# Side-chain preferences of a minibinder against a plasmid stabilization protein

An exposed hydrophobic patch poses a twofold chemical problem. A binder must cover its nonpolar side chains closely enough to exclude water, yet leave nearby backbone amides and carbonyls with hydrogen-bond partners. Here the target is a plasmid stabilization system protein from Alphaproteobacteria, and the binder is a helical miniprotein of 93 residues. All structures are computed, and every statement about binding rests on a prediction for the interface rather than a measurement.

Target sequence: MNVNFTPQAIADLGEIHIRISQFDRNAADRVLSRIRQVIEIFESFPLLGREGGVEDTREFAISGLPYTIVYRILSPSDLDILTIVHQRKLYPPQED

Starting binder sequence: SEEVERLLEKAREGFRALAERLVDEFLDEVAESDEQRERFRKLVEEPRKAAIEFFFNVFDLGDFEGYSEEDFEQLKREGGEALLRDMRRAVEQ

Predicted complex (target, then binder):
Amino acid sequence: MNVNFTPQAIADLGEIHIRISQFDRNAADRVLSRIRQVIEIFESFPLLGREGGVEDTREFAISGLPYTIVYRILSPSDLDILTIVHQRKLYPPQED
Amino acid sequence: SEEVERLLEKAREGFRALAERLVDEFLDEVAESDEQRERFRKLVEEPRKAAIEFFFNVFDLGDFEGYSEEDFEQLKREGGEALLRDMRRAVEQ
């Protein structure tokens, strides 16, 4: 399975890296490395993610990080990473 | 959750068993003699170990809350297909 990145996904990775680097450059590098490690799994497990809310998309939540990879299978041989979105986590729990 | 952890453990054990079965079935299909079968068995040992380790590692990298037993059966099928491809490549080289 060939894994491709859309312009949006590339921009998302850059934004994640910039945002974390403001506090810890090594942590930013580790987060991107983790995201890339997960994306490599789709080469062998394209059906790993659950079907998404948008037609023909799949979503995979990364353990221990607030990120979900959104992707699309285009053919038996091609898969696009569409975006990497931040899961909104309320912490501490919202009091309202 | 306890249910997801139970499903993950079931999937791990199921895939280990599936990998052993696939090796035997693959060797039955491709080996033409007992000598060749033993030679091919050695060649596919690394693919078998790697496939099991990779499959287990996938469960450490993702959040599987909400996944069903059918979802894990699908993952085992994908892992089995990847193992078969790797074994075929190993004996063709």

The target site runs from a helix (Arg34, Gln37, Val38, Ile41, Ser44) through a loop (Phe45 to Arg50) to a strand (Glu59 to Ala61) and the adjoining Ile62 and Ser63. The binder meets it with helix 2, helix 3 and the loop between them. All substitutions are in the binder. Each mutant is built on and compared with the reference, the best design up to that point.

## The connecting loop and its flanking helices

The first mutant combines Phe55→Tyr, Leu61→Met and Gly62→Thr. In helix 2, Phe55 rests on target Phe45, while Leu61 lies against target Gln37 and Ile41 and shares a backbone hydrogen bond with Ser63. Gly62, in the loop, skims the target's strand. Predicted affinity falls sharply, and no reliable complex emerges. An added hydroxyl, a more flexible side chain or a branched residue in place of glycine could each be responsible.

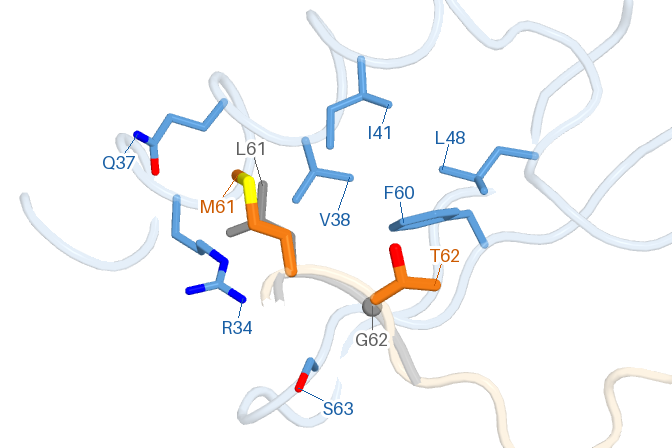
Leu61→Met and Gly62→Thr near target Gln37, Ile41, Phe60 and Ser63, with old side chains in gray, new ones in orange and target residues in blue. The close-ups each come from a single predicted structure, whose polar contacts are dashed; only those that persist from model to model count as bonds in the text.

Gly62→Met, Gly66→Glu and Glu78→Trp come next. Gly62 lightly contacts the target's strand and Gly66 its Arg50, while Glu78 in helix 3 lies against target Phe45 and Leu47 and hydrogen-bonds to the Leu47 backbone. The set is computed to be highly unfavorable, leaving the binding mode uncertain. Tryptophan cannot accept that hydrogen bond, but losing the glycines may also strain the loop.

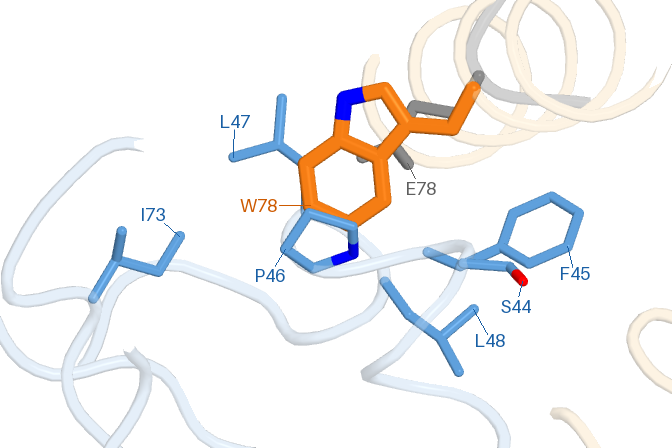
Glu78→Trp, superimposed on the reference pose, beside target Phe45, Pro46 and Leu47.

Lys42→Pro alters a helix 2 residue with no persistent target contact. The modelled interaction gets weaker. Proline makes no steady contact either, so the effect is presumably indirect: lacking an amide hydrogen, it may distort the helix that presents much of the binding surface.

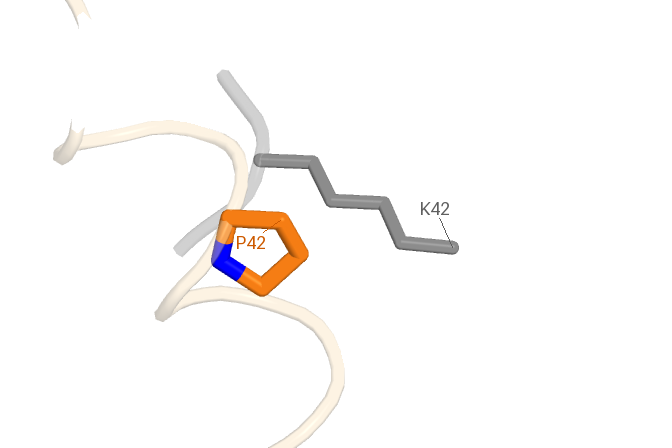
Lys42→Pro, with no target residue near enough to draw.

Leu61→Asp is paired with Gln74→Phe. Leu61 covers target Gln37 and Ile41, and Gln74 in helix 3 leans on target Leu47. The pair is expected to reduce affinity greatly, and the binder cannot be placed with confidence. Burying a carboxylate against isoleucine is a plausible cost, although the new aromatic ring may contribute.

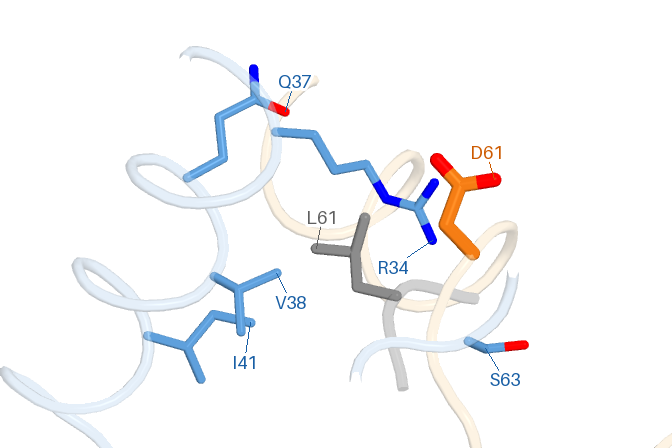
Leu61→Asp near target Arg34, Gln37, Val38 and Ile41.

Gly62→Glu and Asp63→Tyr change adjacent loop residues. Gly62 grazes the target's strand, while Asp63 contacts Ala61 on that strand and forms a backbone-to-backbone hydrogen bond with it. Predicted affinity falls steeply, with no dependable pose. Backbone pairing requires a particular loop shape, which either substitution might disturb.

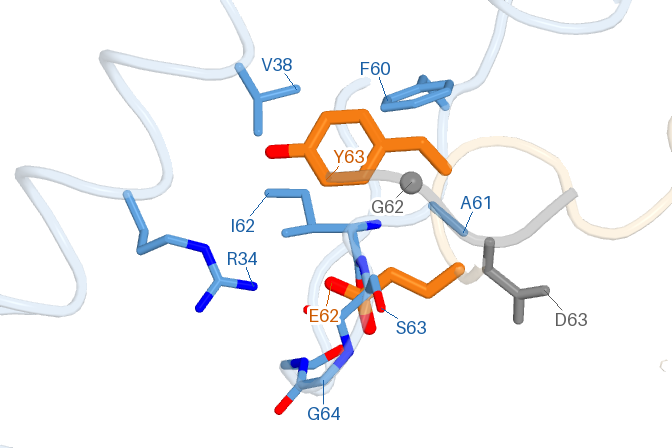
Asp63→Tyr and Gly62→Glu, overlaid on the reference pose, near target Phe60, Ala61, Ile62 and Ser63.

## The helical faces over target Ile41, Phe45 and Leu47

Asp60→Glu lengthens a helix 2 side chain that only brushes target Ser63. Predicted affinity is essentially unchanged. Glutamate retains that marginal contact and just reaches target Arg34, apparently too loosely for the opposite charges to matter.

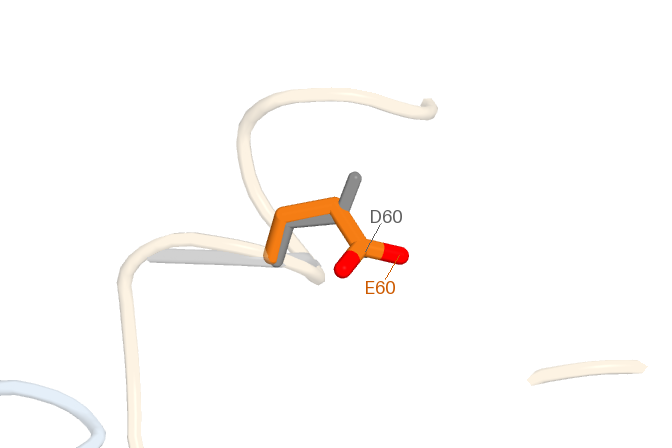
Asp60→Glu, with no target residue close enough to be shown.

Phe54→Trp, Val58→Ser and Gln74→Trp are introduced together. Phe54 covers target Ile41 and Phe45, Val58 meets target Ile41 and Leu48, and Gln74 contacts target Leu47. The modelled interaction gets much weaker, and its geometry is unresolved. Serine brings a hydroxyl to a nonpolar surface and the tryptophans may crowd it, but these effects cannot be separated.

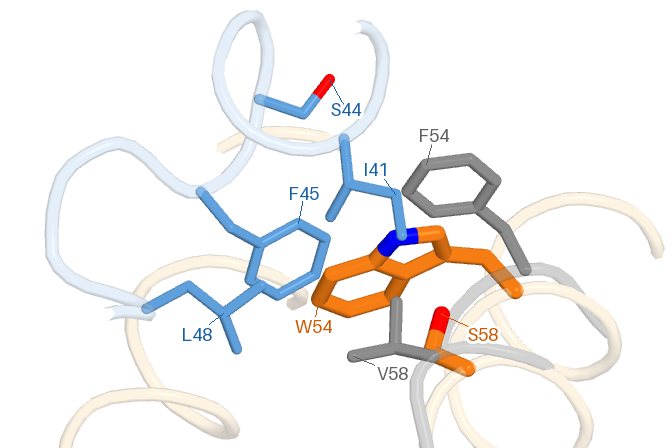
Phe54→Trp and Val58→Ser, placed on the reference pose, with target Ile41, Phe45 and Leu48.

Gln74→Trp appears again with Leu75→Val, changing the helix 3 residues that touch target Leu47 and Leu48, respectively. This mutant is computed to be strongly unfavorable and yields no convincing complex. Valine has less reach and a lower helix propensity than leucine, while tryptophan may be too bulky. Either could explain the loss.

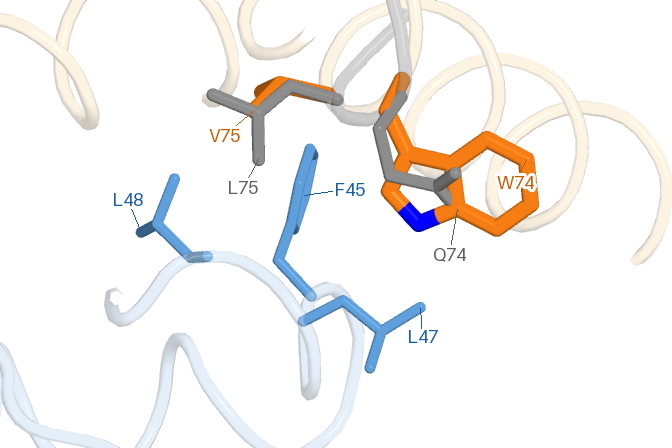
Leu75→Val and Gln74→Trp beside target Phe45, Leu47 and Leu48.

Val58→Ile and Asp60→Thr act on helix 2, where Val58 sits against target Ile41 and Leu48 and Asp60 lies at the rim near target Ser63. Predicted affinity rises, and this mutant becomes the reference. Ile58 contacts target Ile41 and Phe45, while Thr60 only grazes target Arg34 and Ser63. Binder Glu78 gains contact with target Pro46, and binder Asp63 keeps its hydrogen bond to target Ala61 but loses its packing there. Isoleucine's extra carbon may fill the hydrophobic patch better, though threonine could share the credit.

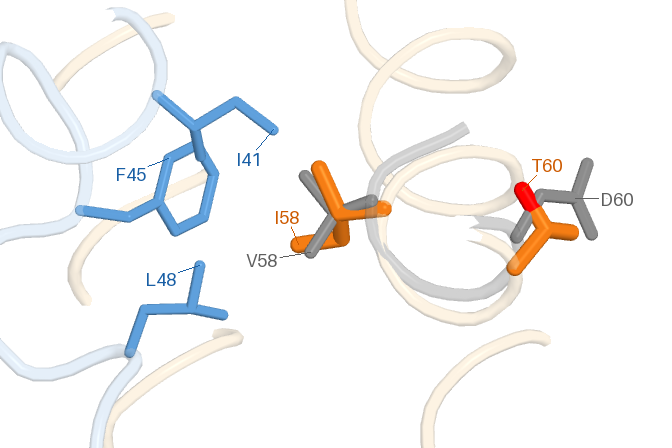
Val58→Ile and Asp60→Thr, with target Ile41, Phe45 and Leu48.

Gln74→Asn shortens the amide side chain resting on target Leu47. The substitution is expected to enhance affinity and is carried into the reference. Asn74 touches the same leucine, so the contacts do not explain the gain. A compact side chain may simply fit more easily, which would agree with the poorer predictions for mutants bearing rings here.

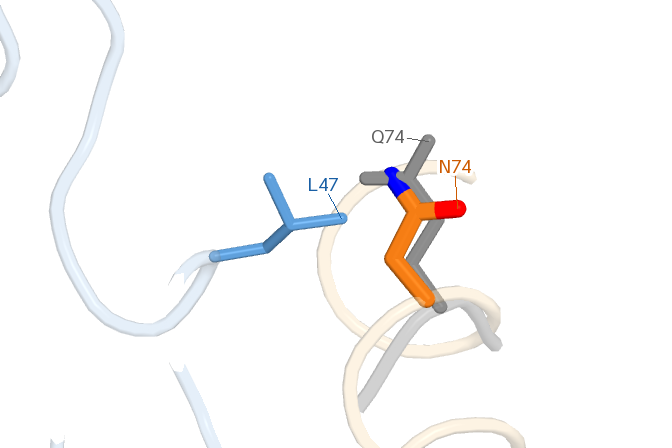
Gln74→Asn next to target Leu47.

## Contacts along the target's loop and strand

Tyr67→Val replaces a loop residue that lies against target Arg50 and hydrogen-bonds to the backbone of target Leu48. Predicted affinity falls by a wide margin, and no trustworthy pose remains. Valine offers neither the hydroxyl nor the broad ring, so the polar bond, the packing or both are probably important.

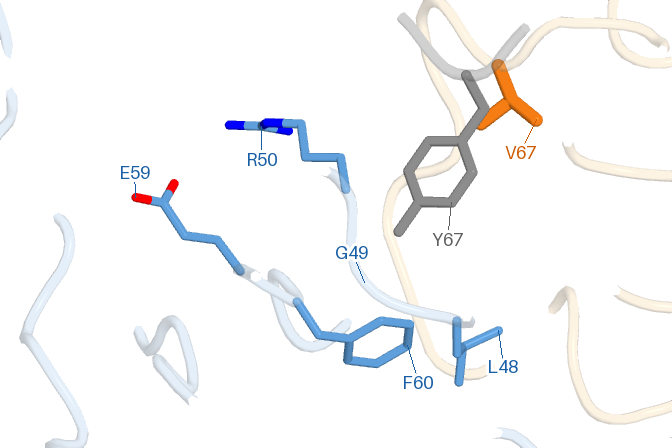
Tyr67→Val near target Leu48, Gly49 and Arg50.

Asp63→Phe changes the loop residue whose backbone pairs with target Ala61. It is computed to be very unfavorable, with the binder's position left in doubt. Phenylalanine could in principle form the same backbone bond, which suggests that aspartate supports the loop conformation or that a ring does not fit. Both readings also suit the earlier mutant with tyrosine here.

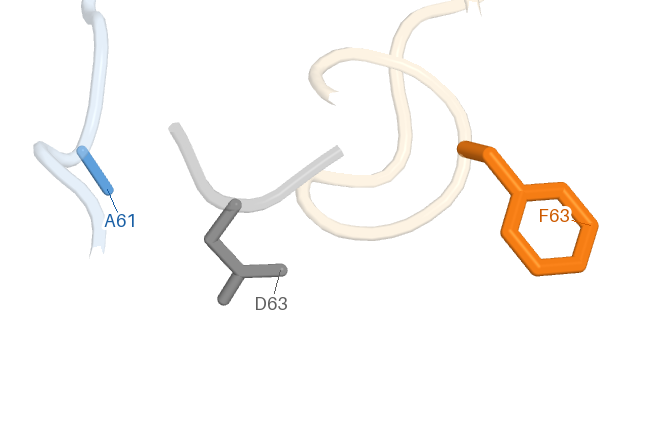
Asp63→Phe, superimposed on the reference pose, beside target Ala61.

Gly79→Tyr adds a ring in helix 3, where glycine scarcely reaches target Phe45. The modelled interaction gets far weaker. Tyr79 does contact that phenylalanine, but binder Phe55 and Ile58 lose their hold on it, and binder Asn74 separates from target Leu47. The ring seems to wedge into an occupied space, costing more packing than it adds.

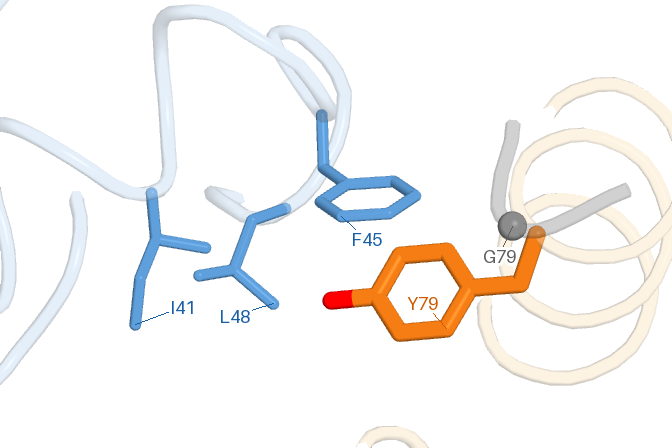
Gly79→Tyr with target Ile41, Phe45 and Leu48.

Phe64→Leu and Tyr67→Thr replace the loop's aromatic residues. Phe64 lies against target Leu48 and Phe60, and Tyr67 engages target Arg50 and the Leu48 backbone. A large fall in affinity is predicted, without a well-defined complex. Threonine has a hydroxyl but probably lacks the reach to use it. Since valine at position 67 is damaging by itself, this result says little about Leu64.

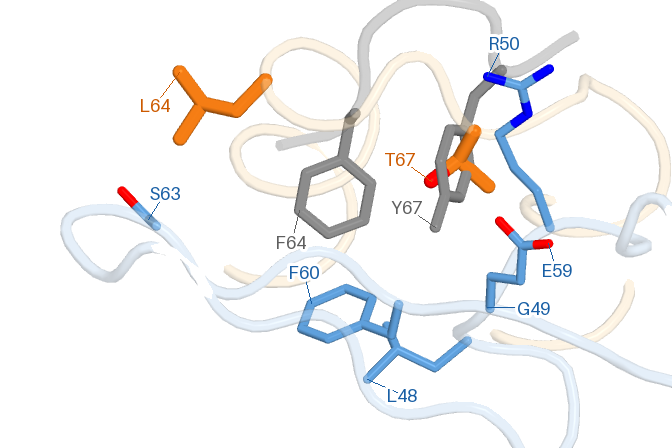
Phe64→Leu and Tyr67→Thr, overlaid on the reference pose, near target Leu48, Arg50 and Phe60.

Glu78→Tyr removes the carboxylate that nestles against target Phe45, Pro46 and Leu47 and bonds to the Leu47 backbone. This substitution is expected to reduce affinity severely, and the docking becomes unreliable. Despite its nonpolar neighbors, the position appears to need a hydrogen-bond acceptor that a bulky ring cannot place properly, consistent with the earlier tryptophan mutant.

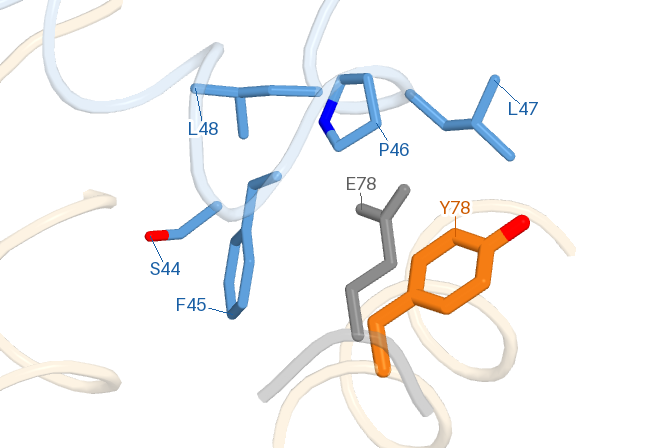
Glu78→Tyr beside target Phe45, Pro46 and Leu47.

## The target's helix and the borders of the patch

Leu8→Ile, Phe54→Leu and Asn57→Phe are combined. Leu8 in helix 1 and Asn57 in helix 2 have no lasting target contacts, whereas Phe54 covers target Ile41 and Phe45. The modelled interaction gets stronger, and all three substitutions enter the reference. Ile8 makes no steady contact, Leu54 keeps only target Phe45, and Phe57 reaches target Gln37. Binder Leu61 gains target Val38 and Phe60, while binder Ile58 loses target Ile41. Helix 2 may settle into a better fit with its ring relocated, but no single substitution can be credited.

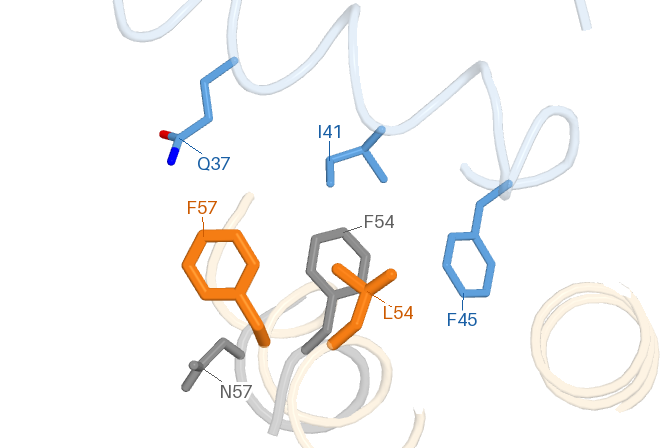
Phe54→Leu and Asn57→Phe facing target Gln37, Ile41 and Phe45.

Phe64→Pro accompanies Asn74→His. Phe64 spans target Leu48 and Phe60, and Asn74 touches target Leu47. Predicted affinity falls markedly, and the partners have no clear arrangement. Proline removes aromatic packing and constrains the loop, while histidine puts a ring back at position 74. Their individual costs are unknown.

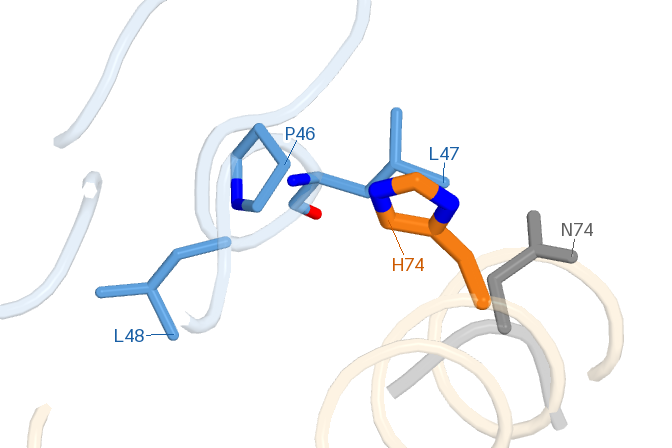
Asn74→His, placed on the reference pose, near target Pro46, Leu47 and Leu48.

Gly62→Leu and Glu65→Lys alter loop residues that lightly touch the target, the first along Phe60 to Ser63 and the second at Arg50. The pair is computed to be deeply unfavorable, with no credible pose. Lysine may repel the arginine. Alternatively, position 62 may need glycine's small size or backbone freedom, as every mutant replacing it fares poorly, though always with other substitutions present.

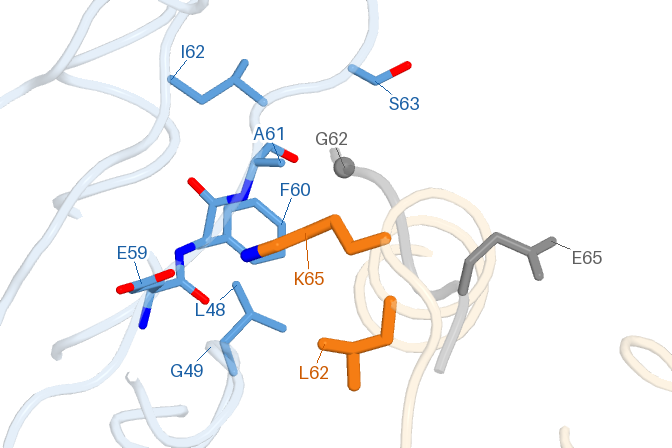
Gly62→Leu and Glu65→Lys, superimposed on the reference pose, near target Glu59, Phe60, Ala61 and Ser63.

Glu78→Asp shortens the side chain that contacts target Phe45, Pro46 and Leu47 and bonds to the Leu47 backbone. Predicted affinity stays about level, and the reference keeps glutamate. Aspartate preserves all these interactions. Elsewhere, binder Gly66 gains a backbone hydrogen bond to target Arg50, and binder Leu75 loses contact with target Phe45. The carboxylate seems to matter more than its exact reach.

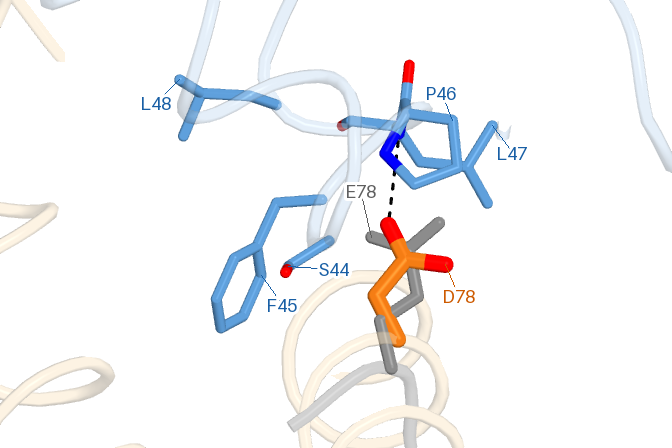
Glu78→Asp beside target Phe45, Pro46 and Leu47.

## The interface as a whole

The best design carries Leu8→Ile, Phe54→Leu, Asn57→Phe, Val58→Ile, Asp60→Thr and Gln74→Asn. Its predicted affinity is far above that of the starting binder, and its interface is modelled with confidence.

Final binder sequence: SEEVERLIEKAREGFRALAERLVDEFLDEVAESDEQRERFRKLVEEPRKAAIELFFFIFTLGDFEGYSEEDFENLKREGGEALLRDMRRAVEQ

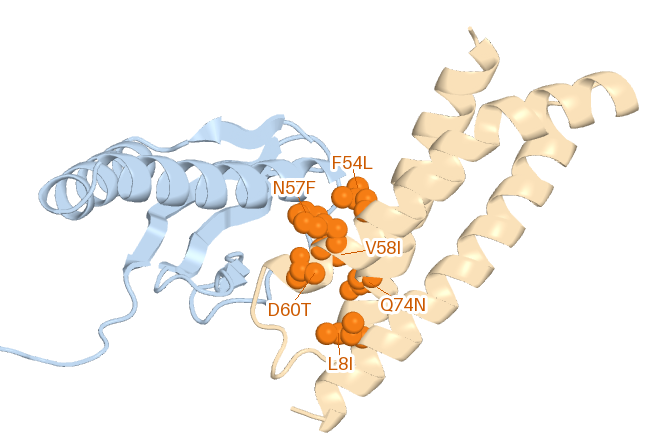
The final complex, with the target in pale blue, the binder in pale orange and side chains that differ from the start as orange spheres.

The predictions favor close nonpolar coverage of the target's patch. Binder Leu54, Phe55, Ile58 and Leu75 surround target Phe45, and Ile58 and Leu75 also reach target Leu48. Binder Leu61 covers target Val38, Ile41 and Phe60, binder Phe64 bridges target Leu48 and Phe60, and binder Phe57 extends to target Gln37. Support for these hydrophobic side chains comes from the modelled contacts and from combined substitutions, so their individual contributions remain uncertain.

Around the patch, the predictions favor satisfying the target's backbone, with tyrosine at binder position 67 for target Leu48 and a carboxylate, glutamate or aspartate, at 78 for target Leu47. They also favor keeping Asp63, whose backbone pairs with target Ala61, and a compact asparagine at 74. Position 60 tolerates some variation.

Aromatic rings at binder positions 63, 78 or 79, valine at 67 and proline at 42 in helix 2 are each computed to be unfavorable. With less certainty, the predictions also argue against replacing Gly62, placing a ring at 74, or putting polar side chains at 58 and 61.